Designing a minibinder against a Chloroflexota ribonuclease P protein

The target was the protein component of ribonuclease P, the enzyme that trims the 5′ ends of precursor tRNAs, from a Chloroflexota bacterium. The sequence used may represent a single domain.

Target sequence: MKRRYRLRKRRDFERLYREGQAYVHPLVVLRVAPNDVGHPRIGITVSRAVGKAVHRNKVKRRLREIMRLRLNQLAPGYDYWLIARPPSAAVSYWALDDAVTSLLQRAGLLYPTFTHEDGHEQHEARA

The site spanned strands and neighboring helices and loops. The target's F13, Y17, W81, I83 and P86 offered aromatic or nonpolar surface, while its R10, R31, R48, R56 and R85 supplied positive charge.

The starting binder had 64 residues and faced this site mainly through its second and fourth helices.

Starting design: MSLRERFLRAARNGDKFEAYEALDEFVIVSGDRDEILRAARSIPDPELRREFIKVARELLEEHQ

The two are predicted to dock like this:
């Protein structure tokens, strides 16, 4: 994921905690807040309770990939902080992706994508 | 509620999962070693206190 899309500054995480909206899933917490930079910025933390560094790094890489693949679907002008919870280390990539998708949908910050027979989203609005 | 208060409430209630989550966020948001260690040292239960002092030191090293 390109550097411009990464949350890195402590003050940005503090603002997300203080002012942001939180959405909770058993696998992941999402905190979001508007930003002034006009594009998504993503921070990823994996809870120490997940376990050893190798397991935490695997979950972190998966969450980075999930968010990287969705960059063009994320509402611009928001900061996104994902905090992985202990059960996230024991699930498939797709279960983790479903959790993140659910959180983004609940936040109203995920744009739909085009649908094909093999697509990721079945679209019923074509009735 | 501050991350210090969230962490301490979880630890006092024996909710280790929530205490770990709050501590992870506390380290990232604050990064103030003295503030974080003082909070962990104030946990009443000696076993949890020892555990969270150790975890807090490890997290502070990871994020320095």
């Amino acid at each position: 994921m390109k550097r411009r899309y990464r949350l890195r500054k402590r003050r940005d995480f503090e603002r997300l905690y203080r002012e942001g909206q939180a959405y909770v899933h058993p696998l992941v917490v999402l905190r979001v807040a508007p930003n002034d930079v006009g594009h998504p910025r993503i921070g990823i933390t994996v809870s120490r309770a997940v376990g050893k560094a190798v397991h935490r790094n695997k979950v972190k890489r998966r969450l980075r990939e999930i968010m990287r693949l969705r960059l063009n679907q994320l509402a611009p002008g928001y900061d996104y902080w994902l905090i992985a919870r202990p059960p996230s280390a024991a699930v498939s990539y797709w279960a983790l992706d479903d959790a993140v998708t659910s959180l983004l949908q609940r936040a109203g910050l995920l744009y739909p994508t085009f649908t094909h027979e093999d697509g990721h989203e079945q679209h019923e609005a074509r009735a | 509620m501050s991350l210090r208060e969230r962490f301490l409430r979880a630890a006092r209630n024996g909710d280790k999962f929530e205490a770990y989550e709050a501590l992870d966020e506390f380290v990232i948001v604050s990064g103030d070693r003295d503030e974080i260690l003082r909070a962990a040292r104030s946990i009443p239960d000696p076993e949890l206190r020892r555990e969270f002092i150790k975890v807090a030191r490890e997290l502070l090293e990871e994020h320095q």

All structures and binding outcomes here were computer predictions, not measurements. Each candidate carried mutations in the binder and was compared with the template, the best design up to that point.

Candidate 1. F17→D/I28→A changed two hydrophobic residues in helix 2. F17 had rested on target P86, while I28 had packed against target F13, T45 and W81 and hydrogen-bonded to target R10 through its backbone. Predicted affinity decreased, and the starting design remained the template. No reliable bound arrangement emerged. Both mutations removed nonpolar surface, a plausible cause, but their effects could not be separated.

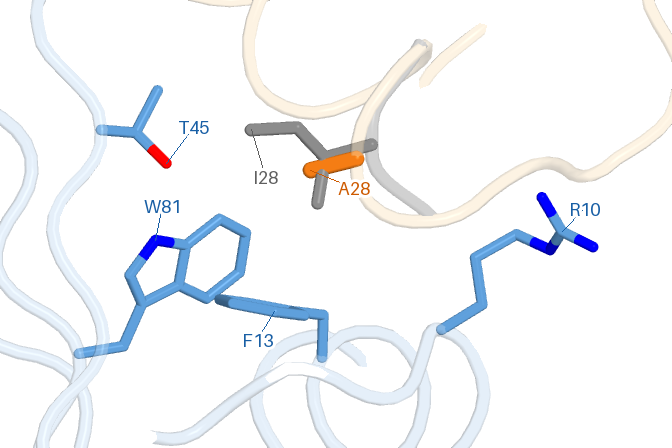
Binder mutation I28→A, with the old side chain in gray, the new one in orange, and target R10, F13, T45 and W81 in blue. Here and below, any dashes link polar atoms that lie close in one sampled model; the text follows the consensus of the predictions, so the two can differ.

Candidate 2. I28→E put an acid in place of the isoleucine lying against target F13, T45 and W81. It was predicted to impair binding and was dropped. The binder could not be placed with confidence. Although target R10 was nearby, burying a charge beside aromatic rings probably cost more than any attraction could repay.

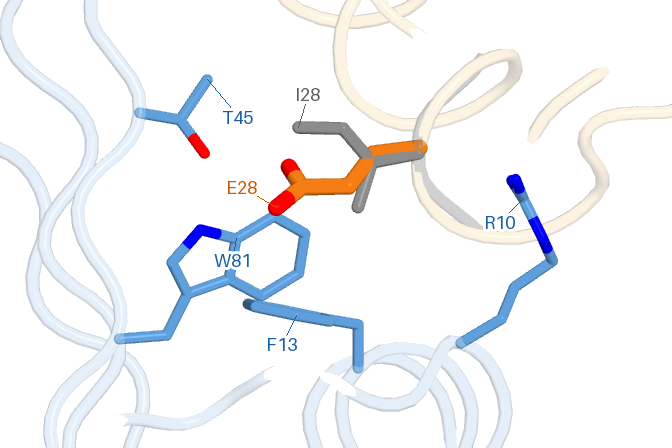
I28→E, laid onto the template's pose, with target R10, F13, T45 and W81.

Candidate 3. E21→D/E62→A altered two glutamates that had formed salt bridges, E21 with target R85 and E62 with target R56. The predicted effect was negative, so the template stood. The position of the binder became uncertain. Aspartate keeps the charge with less reach, and alanine removes it, so either bridge might have suffered.

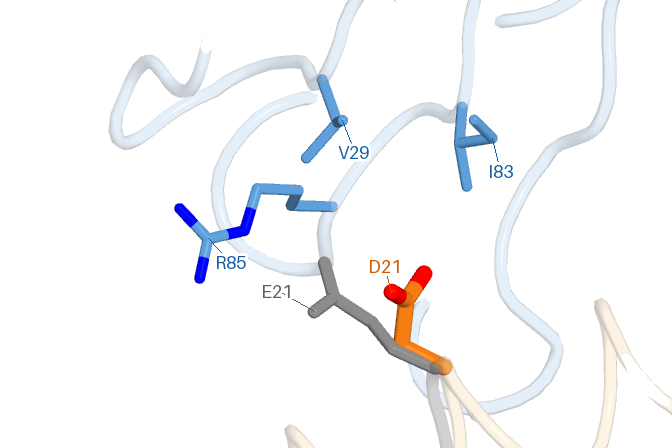
E21→D, superimposed on the template's pose, near target V29, I83 and R85.

Candidate 4. E58→Y replaced a helix 4 glutamate that had both packed against target R48 and paired with its charge. The result was a predicted loss, and the tyrosine was not kept. With no dependable model of the complex, the cause was unclear, though a bulky neutral ring may have suited this positive region less well than an acid.

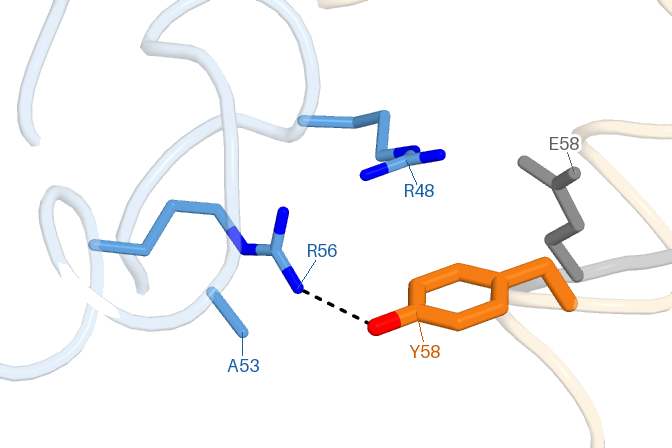
E58→Y beside target R48, A53 and R56.

Candidate 5. E25→M exchanged a helix 2 glutamate that had formed a salt bridge with target R31 and leaned on target W81. Predicted affinity increased greatly, and this candidate became the template. Methionine gave up the bridge, kept the contact with W81 and also reached target I83. A flexible nonpolar chain probably suited this patch better than a carboxylate, which must shed water to fit. A salt bridge can therefore be worth less than the packing that replaces it.

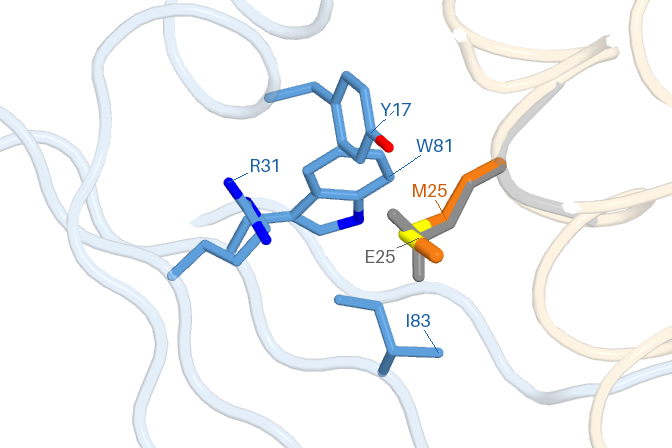
E25→M among target Y17, R31, W81 and I83.

Candidate 6. L3→K/E58→Q changed the helix 1 leucine that had packed on target Y17 and the glutamate paired with target R48. A large predicted loss followed, and neither mutation was retained. No trustworthy pose was found. Together they made the binder more positive against an arginine-rich site, which may have mattered alongside the loss of leucine.

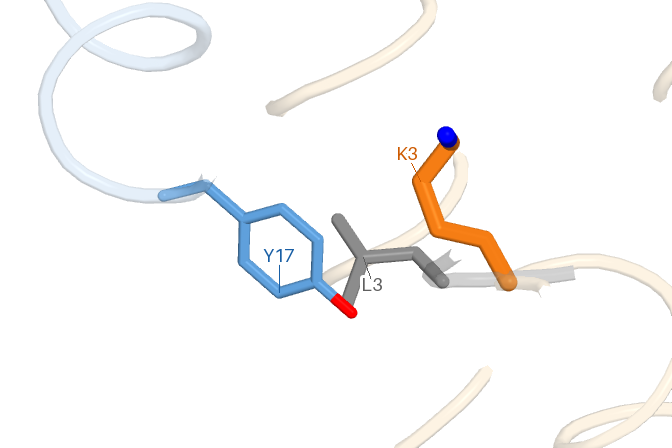
L3→K next to target Y17.

Candidate 7. E21→N substituted a shorter, neutral amide for the glutamate bridging to target R85. The predicted effect was strongly negative, leaving the template unchanged. Asparagine only grazed target S47 and I83, and binder M25 lost its packing on I83. The bridge to R85 seemed to help seat helix 2, and a need for both charge and reach would also fit the aspartate in candidate 3.

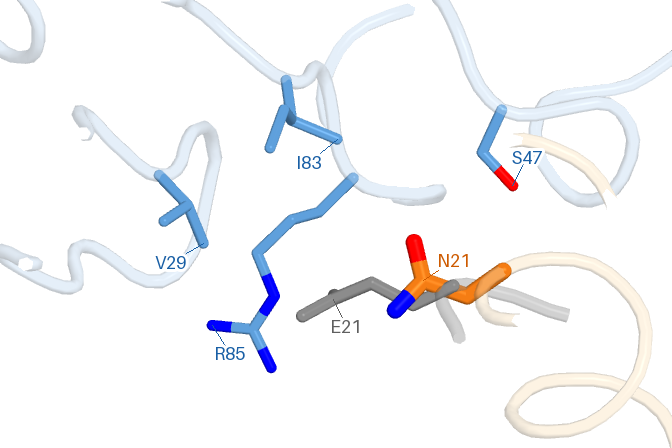
E21→N with target V29, S47, I83 and R85.

Candidate 8. L3→I swapped the leucine on target Y17 for its isomer. Predicted affinity fell sharply, and leucine stayed. Isoleucine still packed on Y17, so the contacts did not explain the result. Its branch closer to the backbone may have changed the fit.

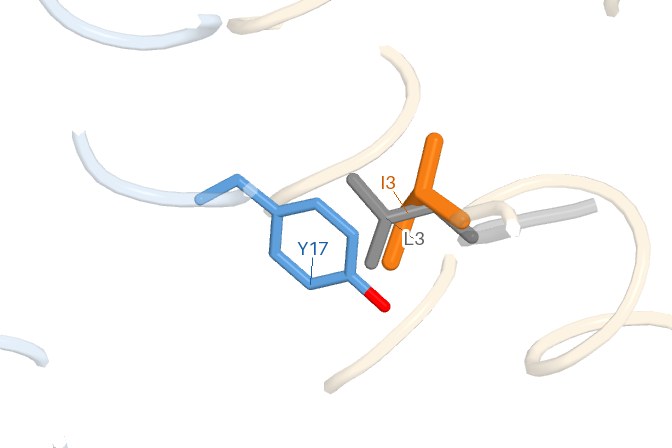
L3→I against target Y17.

Candidate 9. E62→V placed a small hydrophobic residue where glutamate had paired with target R56. This was predicted to impair binding severely and was set aside. The modelling did not settle on a convincing complex. Valine cannot form the salt bridge, and this result, consistent with the alanine in candidate 3, suggested that the end of helix 4 needed its acid.

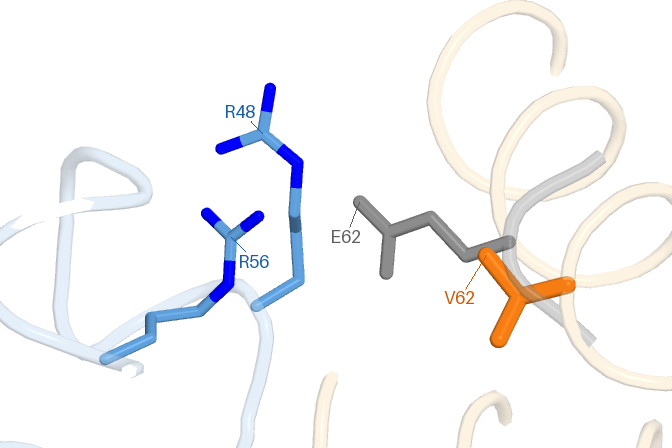
E62→V near target R48 and R56.

Candidate 10. I28→V trimmed one carbon from the residue that had touched target F13, T45 and W81 and made a backbone hydrogen bond to target R10. A predicted gain made this the new template, which also carried M25. Valine kept the packing on F13 and W81 but lost the other two contacts. The contacts alone did not account for the gain, although a slightly smaller hydrophobic group may have sat more comfortably against the rings.

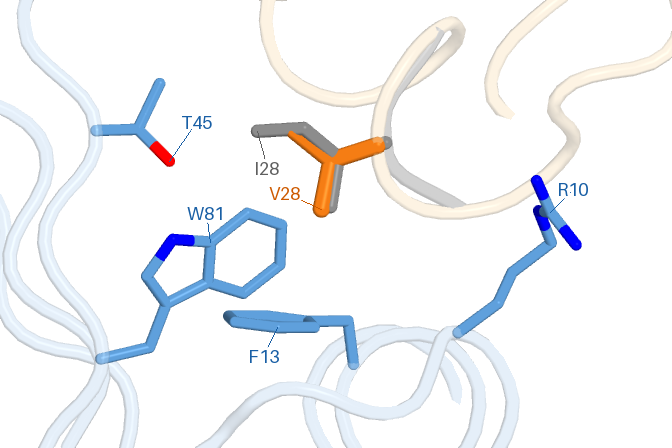
I28→V with target R10, F13, T45 and W81.

Candidate 11. D24→T/L59→A changed one residue in each main binding helix. D24 had packed on target S47 and hydrogen-bonded to both S47 and the backbone of target R48, while L59 had packed on R48. Predicted affinity increased, and both mutations joined the template. Threonine kept the S47 packing and the bond to the R48 backbone but lost the bond to S47, and alanine still touched R48. That arginine switched its salt bridge from binder E58 to binder E62. Extra room at position 59 may have allowed the switch, or a neutral residue at 24 may have been easier to bury, but neither mutation was tested alone.

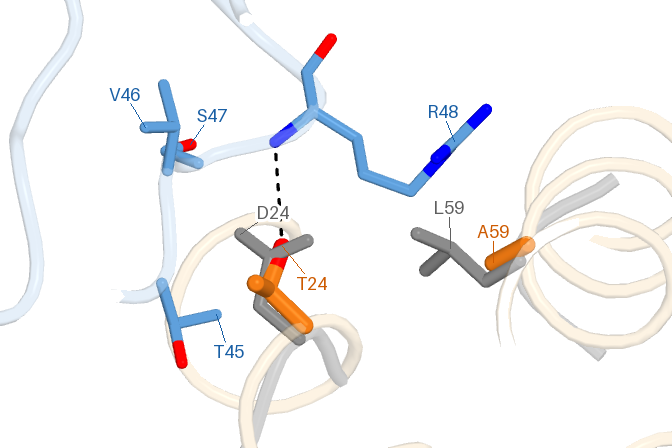
D24→T/L59→A with target T45, V46, S47 and R48.

Candidate 12. S2→L/T24→Y enlarged two residues. S2 had only brushed target Y17, whereas T24 had packed on target S47 and bonded to the backbone of target R48. The predicted effect was negative, and the pair was discarded. Leucine found no lasting contact. Tyrosine packed on target V46, S47 and R48 but lacked the hydrogen bond, and R48 left binder A59 and E62 to pair with binder E58 again. The ring may have crowded this spot, though a contribution from the leucine could not be excluded.

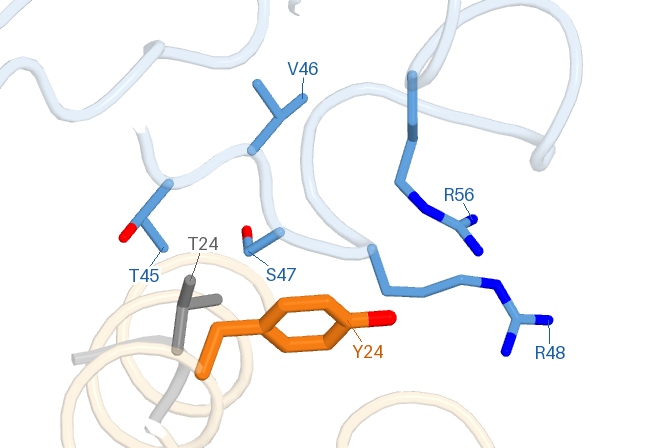
T24→Y among target T45, V46, S47, R48 and R56.

Candidate 13. L3→F introduced an aromatic ring where leucine had met target Y17. Predicted affinity decreased steeply, so the template was kept. Phenylalanine still packed on Y17, but the interface shifted. Binder M1 lost its backbone hydrogen bond to Y17, and binder E21 traded its bridge with target R85 for a hydrogen bond to target S47. New contacts from binder V29 to target Y17 and binder E58 to target R48 apparently did not compensate. As with isoleucine, hydrophobicity alone seemed insufficient without leucine's shape.

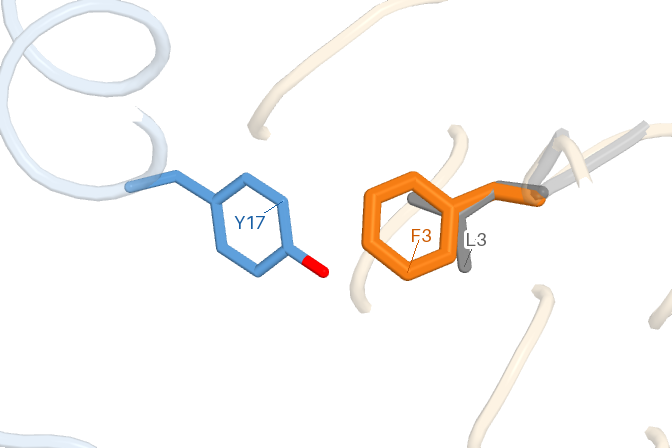
L3→F beside target Y17, with the template laid onto the new pose.

Candidate 14. V28→P replaced the valine packed on target F13 and W81. The mutation brought a predicted loss and was not carried forward. Proline touched the same two rings, and binder T24 even added packing on target T45. The cost may instead have lain within the binder, since proline lacks the backbone NH that helps hold a helix together.

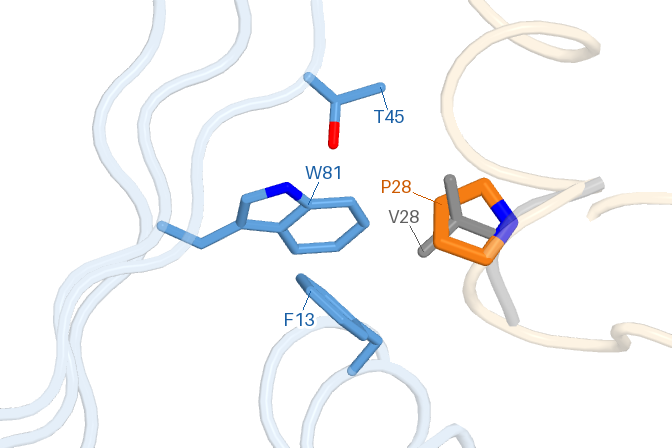
V28→P with target F13, T45 and W81.

Candidate 15. Y20→Q removed a helix 2 ring that had lain across target R48 and A49. The predicted loss was large, and tyrosine was retained. Glutamine packed on A49 and hydrogen-bonded to its backbone but no longer touched R48, which regained its bridge with binder E58. The broad ring against the arginine was probably worth more than these polar contacts.

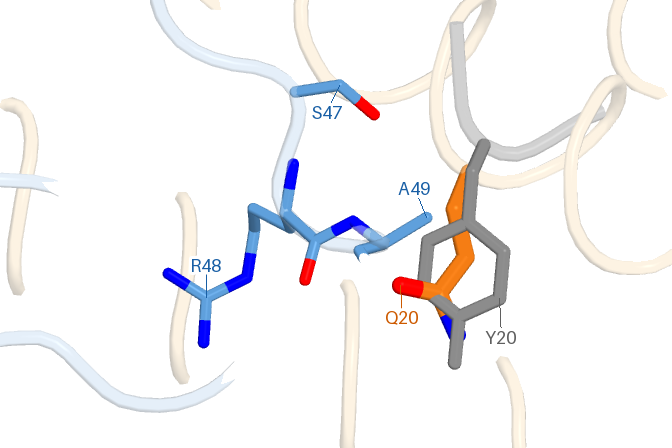
Y20→Q near target S47, R48 and A49.

Candidate 16. F17→L/A59→V altered the phenylalanine that packed on target A49 and P86 in the template, and the alanine touching target R48. The pair was predicted to impair binding and was not adopted. Leucine hardly reached A49 or P86. Valine still met R48, but that arginine lost contact with binder Y20 and exchanged binder E62 for E58. Reduced coverage at 17, crowding at 59, or both could have been responsible.

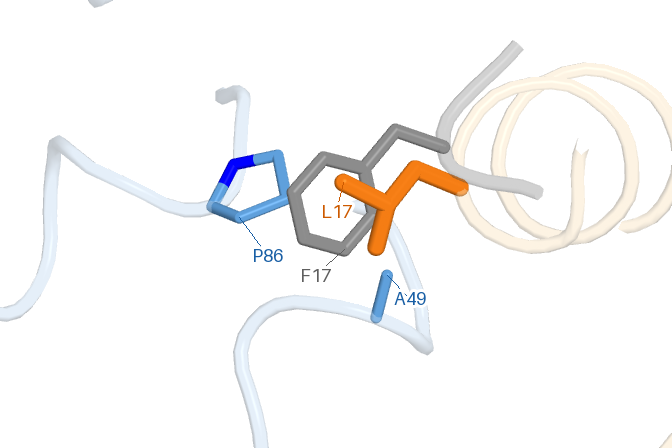
F17→L with target A49 and P86.

The best design overall was candidate 11, carrying D24→T/E25→M/I28→V/L59→A. Its predicted affinity was far above that of the start, and its interface was modelled with confidence.

Final design: MSLRERFLRAARNGDKFEAYEALTMFVVVSGDRDEILRAARSIPDPELRREFIKVAREALEEHQ

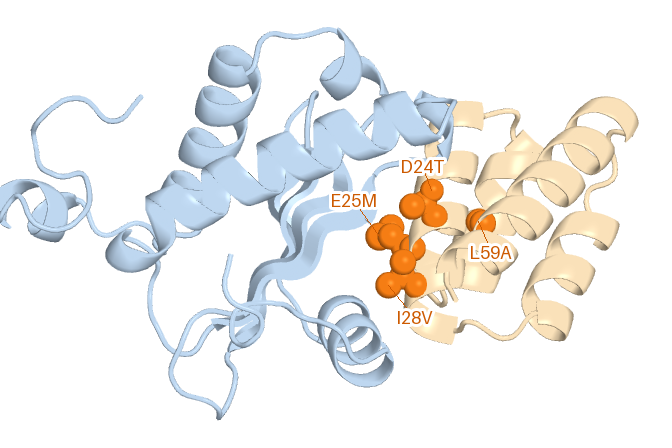
The final complex, with the target in pale blue, the binder in pale orange and the side chains that differ from the start as orange spheres.

The predictions favored a nonpolar core on binder helix 2, with methionine at 25 against target W81 and I83, and valine at 28 against target F13 and W81, supported by binder V29. Around it they favored leucine at binder position 3 for target Y17, tyrosine at 20 for target R48 and A49, and glutamates at 21 for target R85 and at 62 for target R48 and R56. Threonine at 24, alanine at 59 and phenylalanine at 17 were also preferred, though the evidence came only from paired mutations. Glutamate at 58 fared better than its replacements, even though the final design lacked its salt bridge.

The predictions argued against acids at binder positions 25 and 28, proline at 28, reshaping L3, losing the Y20 ring, and neutralizing E21 or E62. Overall, they favored closely fitted hydrophobic side chains on the target's aromatic patch, flanked by acids long enough to reach its arginines.